How does a nanobody grip a surface that mixes exposed aromatic rings with charged groups, on both helices and loops? The rings offer something to bury, but any charge buried with them gives up water and needs a partner. The target here is a DUF768 domain-containing protein from Rhizobiaceae. All structures and binding outcomes are computed, and none has been checked by experiment.

Target sequence: MAKTDWPKEPLTSETMKMLDRILREWCAEQDCEPSSEAAIVQAKALIDWFEFGVRDEAELARLLRDELTTKQS

Starting nanobody: QVQLVESGGGLVQAGDSLRLSCAASGRTFSILSMGWFRQAPGKERERVASIRTFGGKTDYADSVKGRFTISRDNAKRTLYLQMNTLKPEDTAVYYCAARVSRDTEYWGQGTQVTVSS

Numbering runs sequentially along each chain, without an antibody scheme. Residues belong to the binder unless marked as the target's. Initially, S33, F37, S50, A97, R99 and E105 surround target W6, while L32, S33, R52 and R99 meet target F52. Each mutant is made from the current lead and compared with it, beginning with this design.

What happens with R52S in CDR2 plus S101I and R102K in CDR3?

Prediction: The modelled interface deteriorates sharply. R52 had a salt bridge to target E9 and a hydrogen bond to the target P7 backbone, while S101 and R102 only grazed target D48. The mutant has no reliable pose, and no single change can be blamed.

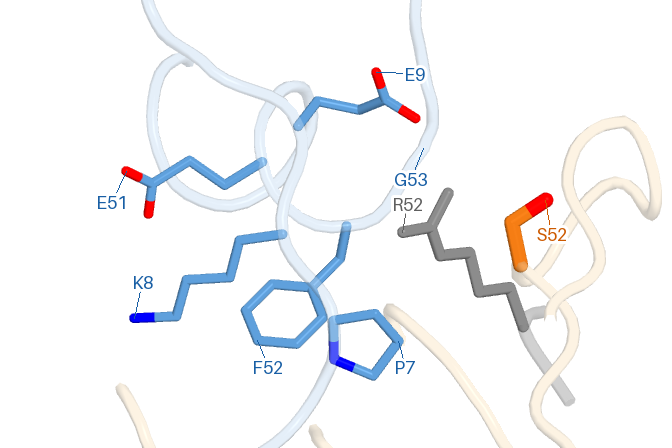
R52S near target P7, E9 and F52, with the old side chain gray, the new one orange and target residues blue. Only one of the repeated predictions is pictured each time, with dashes for its possible hydrogen bonds; a bond that most other predictions lack is treated as absent in the text.

What does M34L do in CDR1?

Prediction: It is predicted to be neutral. Both hydrophobic side chains only brush target W6, and the lead stays.

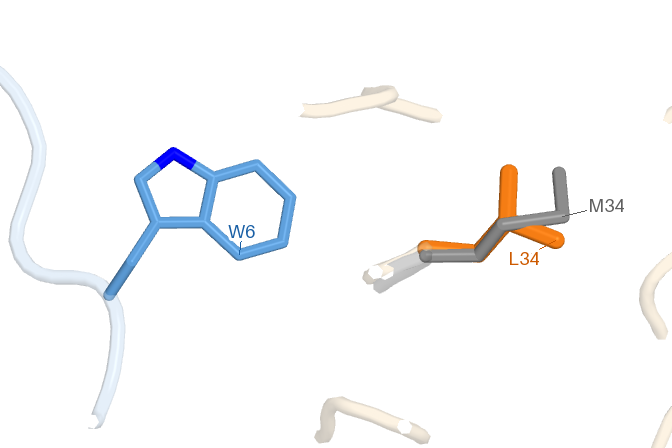
M34L beside target W6.

How does F54H fare in CDR2?

Prediction: Computed binding goes down. Phenylalanine rested against target V54, and with histidine no dependable pose emerges. A more polar ring probably suits this hydrophobic spot less well.

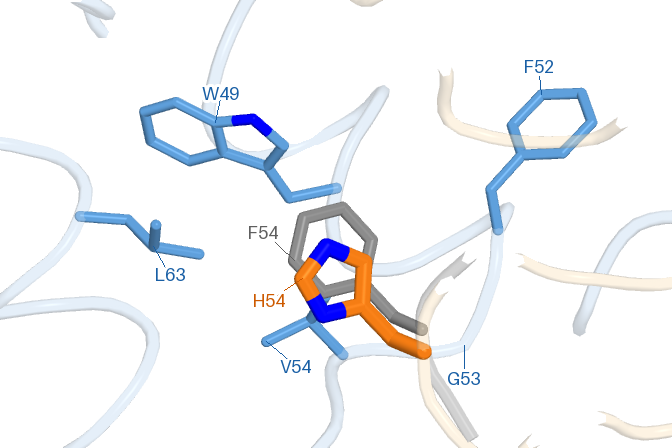
F54H near target W49, V54 and L63.

Suppose we combine L32D, D59F and A97Y, one in each CDR?

Prediction: The mutant comes out behind. The original residues lay against target D48 and F52, P7, and W6 respectively, and the new pose is uncertain. Charge repulsion at 32 or crowding at 97 is plausible, but neither is tested alone.

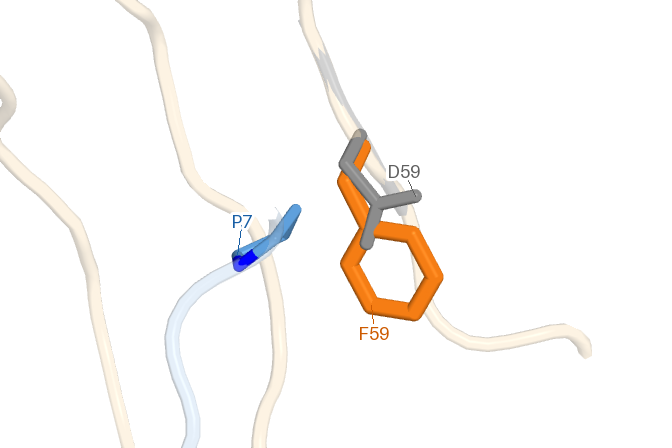
D59F near target P7, with the mutant laid onto the earlier design's pose.

What about S33Q in CDR1?

Prediction: It is predicted to destabilize the complex greatly. Serine fitted against target W6 and F52, whereas the glutamine mutant cannot be placed with confidence. Space between the rings seems limited.

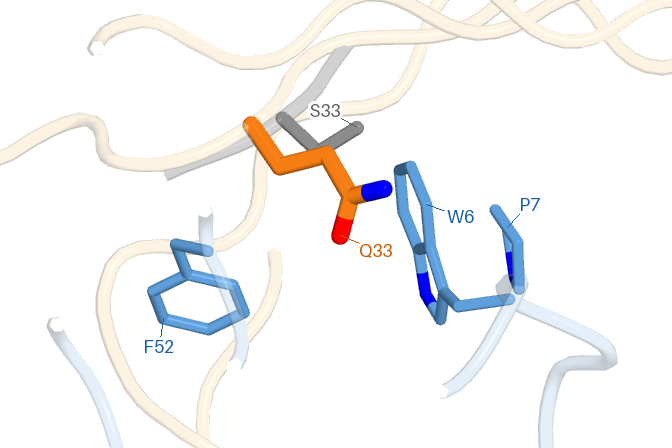
S33Q near target W6, P7 and F52.

And S30R, S33A and M34L together in CDR1?

Prediction: The modelled interface improves, and this becomes the current lead. A33 keeps both aromatic contacts, L34 still grazes target W6, and R30 reaches lightly to target K71 and Q72, where serine had no steady partner. F29 gains contact with target L68, and F54 with target W49. That extra packing may help, though we cannot credit one change.

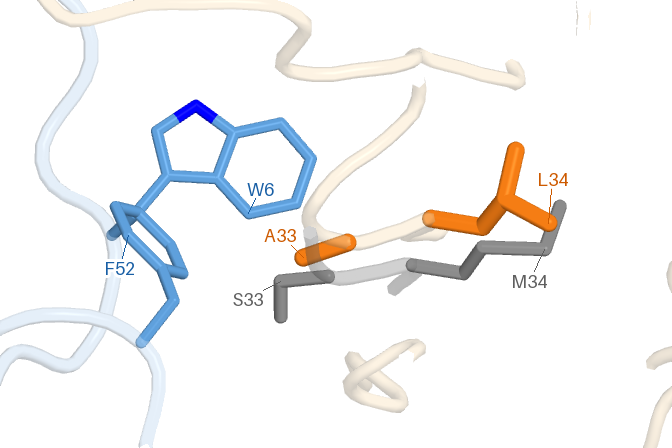
S33A and M34L beside target W6 and F52.

Where do A33F in CDR1 and S101G and D103F in CDR3 take us?

Prediction: Computed binding falls steeply, with no trustworthy pose. A33 sat against the two target rings, while S101 and D103 only skimmed target D48 and M1. Crowding at 33 would fit the glutamine result, but the other changes may contribute.

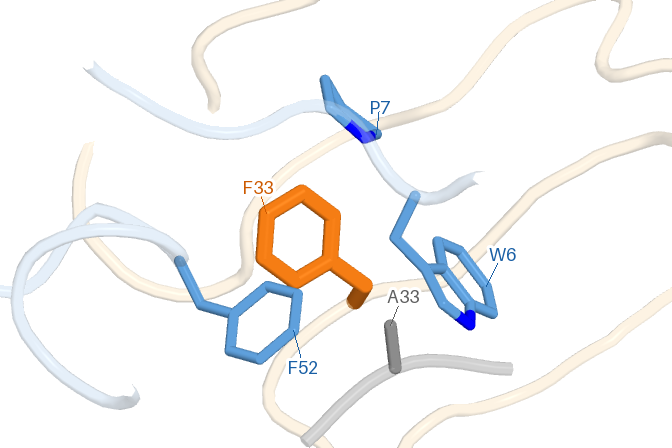
A33F near target W6, P7 and F52.

What follows from F29S in CDR1?

Prediction: The mutant comes out level, and the lead is kept. Packing on target L68 and Q72 disappears, as does R47's hydrogen bond to the target D5 backbone. Possibly in compensation, R30 forms a salt bridge with target E67 and R102 settles against target D48.

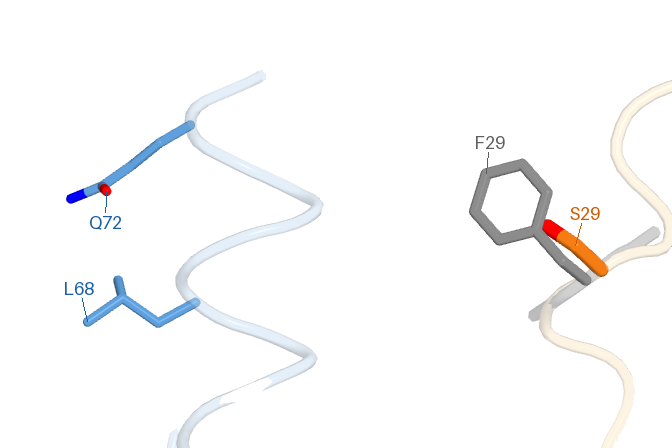
F29S near target L68 and Q72.

Does E105D in CDR3 make a difference?

Prediction: It is predicted to be beneficial and is carried forward. Glutamate hydrogen-bonded to target T4 and W6, and the shorter aspartate keeps only the W6 bond. R99 also no longer sits close to target K8, so relief of repulsion between positive charges may explain the gain.

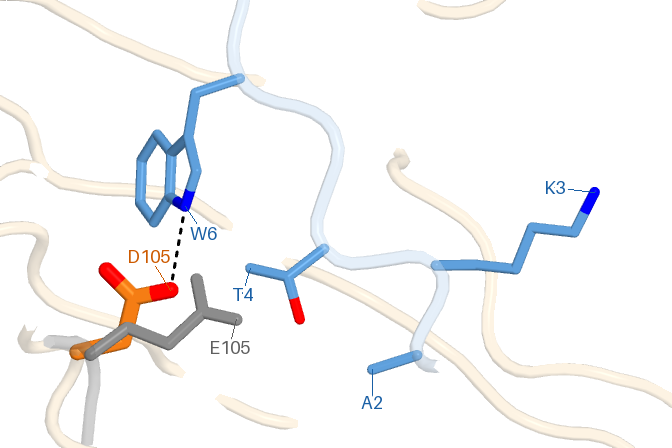
E105D near target K3, T4 and W6.

What would you expect of R99A, also in CDR3?

Prediction: This mutant comes out ahead and takes the lead. Alanine still meets target W6 and F52, as arginine did. D105 gains a hydrogen bond to target T4, F29 packs against target Q72, and R52 against target G53. Removing a bulky charged group may let the surfaces settle together.

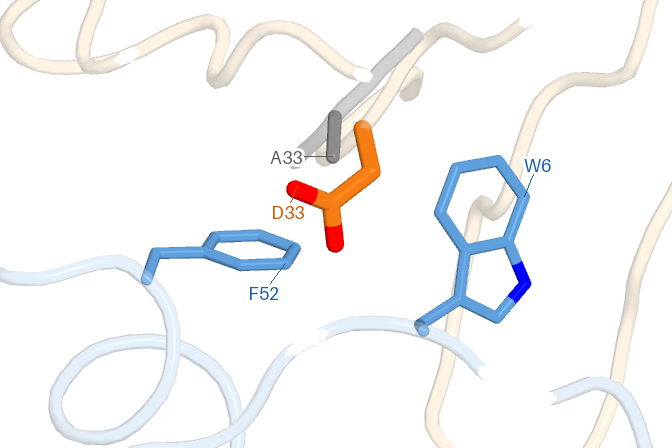
A33D beside target W6 and F52.

Before that exchange of arginine, the E105D lead receives a separate change. How does A33D in CDR1 compare with that lead?

Prediction: It is strongly deleterious.Alanine lay against target W6 and F52, and aspartate yields no reliable pose, probably because a charge is costly to bury between rings. It is dropped, and the lead we continue from carries both E105D and R99A.

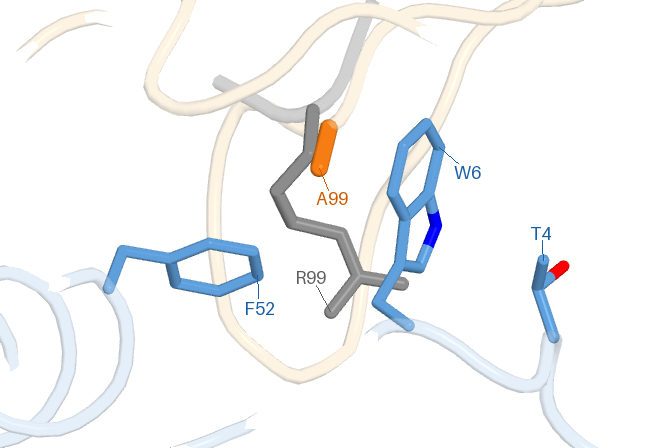
R99A near target T4, W6 and F52.

How does A98L in CDR3 turn out?

Prediction: The modelled interface deteriorates. Either residue only grazes target W6. R102 gains a backbone hydrogen bond to target K8, and F29 loses target Q72. These contacts do not clearly explain the result, though extra bulk may shift the loop.

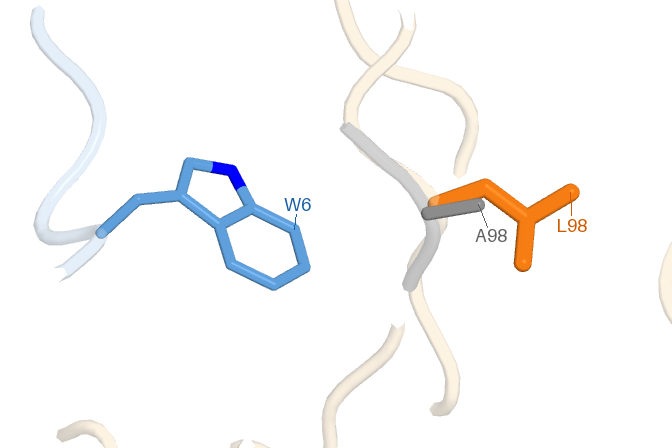
A98L beside target W6.

What if CDR2 carries R52N?

Prediction: Computed binding holds steady, and the lead stands. Arginine's salt bridge to target E9 and its packing on target E9, F52 and G53 give way to a hydrogen bond with the target F52 backbone. The salt bridge therefore looks replaceable.

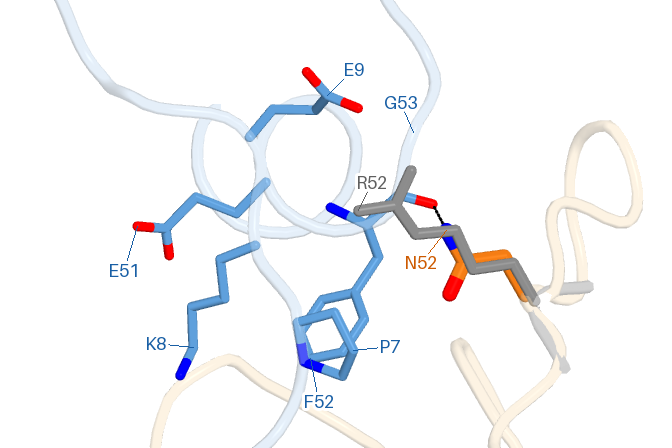
R52N near target E9, F52 and G53.

What is the effect of I31T in CDR1?

Prediction: It is predicted to destabilize the complex. Neither residue has a steady target contact, although F29 loses target Q72. Isoleucine may support the loop's shape, but the contacts leave the cause open.

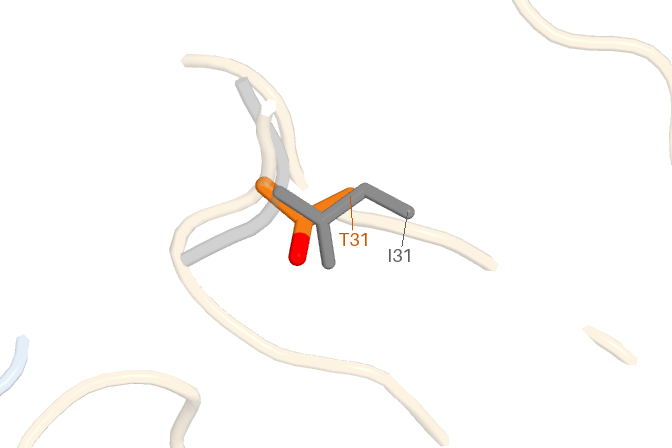
I31T, with no target residue close enough to be drawn.

And A33S, restoring the original CDR1 residue?

Prediction: The change is predicted to be neutral, so alanine stays. Both pack against target W6 and F52, suggesting that small size and lack of charge matter more than the hydroxyl.

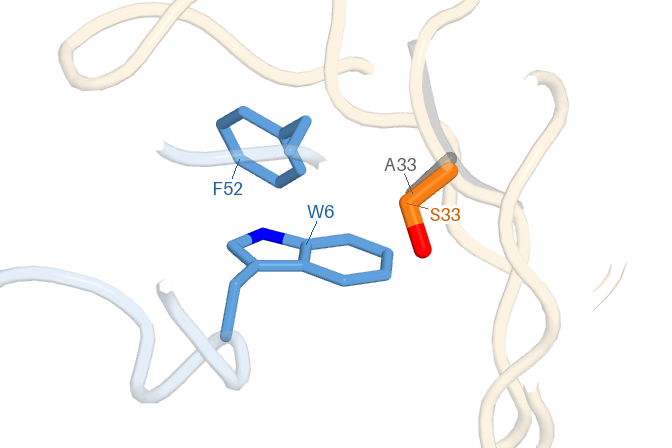
A33S beside target W6 and F52.

How does the complex respond to S101K in CDR3?

Prediction: The mutant comes out far behind. Serine brushed target D48 and F52, while lysine brushes target D48 and S73 without forming a salt bridge. R102 loses its packing on target I47. Every mutant replacing S101 fares badly so far, so serine may help shape this loop.

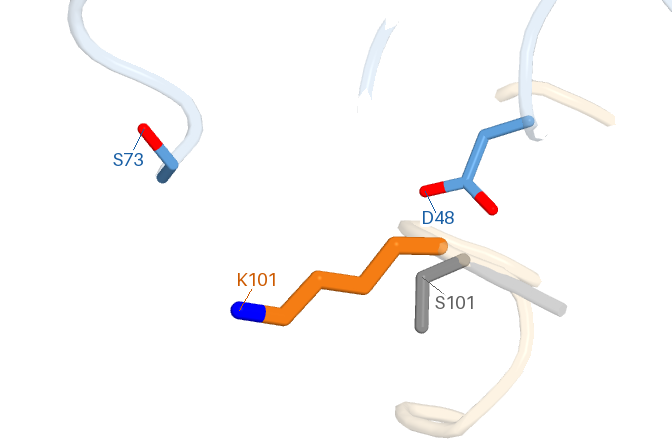
S101K near target D48 and S73.

What do A97D, A98F and S101G do together in CDR3?

Prediction: Computed binding drops sharply. D97 keeps the packing on target W6 and adds hydrogen bonds to target T4 and W6, F98 loses alanine's light touch on W6, and G101 grazes the same partners as serine. D103 gains packing on target K3, but F29 loses target Q72, R102 loses target I47, and R47 loses its salt bridge to target D5. New hydrogen bonds do not rescue the combination, and its changes cannot be judged separately.

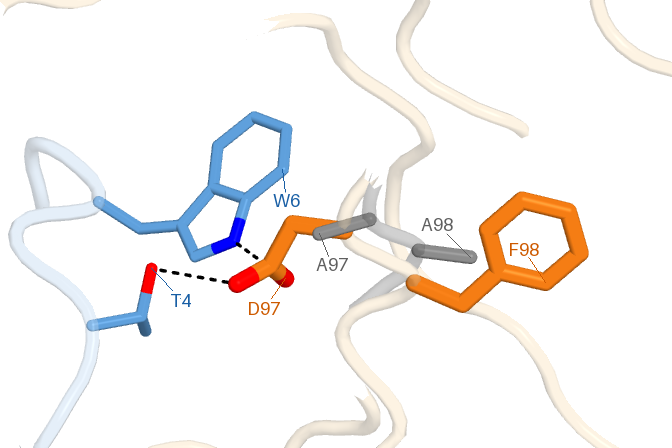
A97D and A98F near target T4 and W6.

The best design carries S30R, S33A, M34L, R99A and E105D. It comes out far ahead of the start in the prediction, with a confidently modelled interface.

Final sequence: QVQLVESGGGLVQAGDSLRLSCAASGRTFRILALGWFRQAPGKERERVASIRTFGGKTDYADSVKGRFTISRDNAKRTLYLQMNTLKPEDTAVYYCAAAVSRDTDYWGQGTQVTVSS

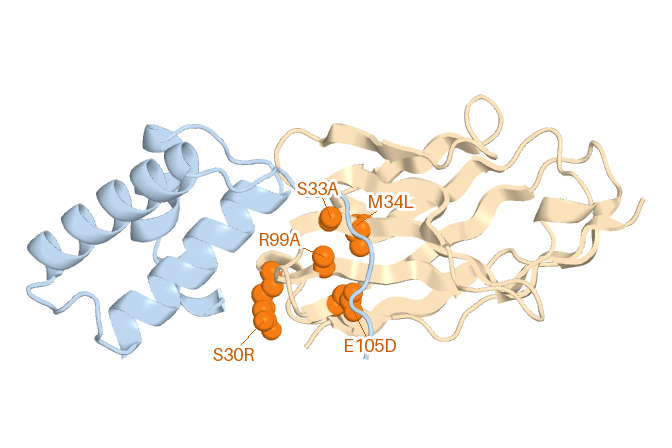
The final complex, with the target pale blue, the binder pale orange and side chains that differ from the start as orange spheres.

So what does this target want? The predictions favor small, uncharged side chains against target W6 and F52: alanine or serine at 33 and alanine at 99, accompanied by A97, S50, F37 and L32. They favor phenylalanine at 54, against target W49, V54 and L63, and aspartate at 105 to hydrogen-bond with target T4 and W6. Around this core, R47, R52, R102 and D103 pair with target D5, E9, E51 and K3, although asparagine serves about as well at 52 and position 29 tolerates serine. The predictions argue against bulk or charge at 33, histidine at 54, a larger residue at 98, threonine at 31 and lysine at 101.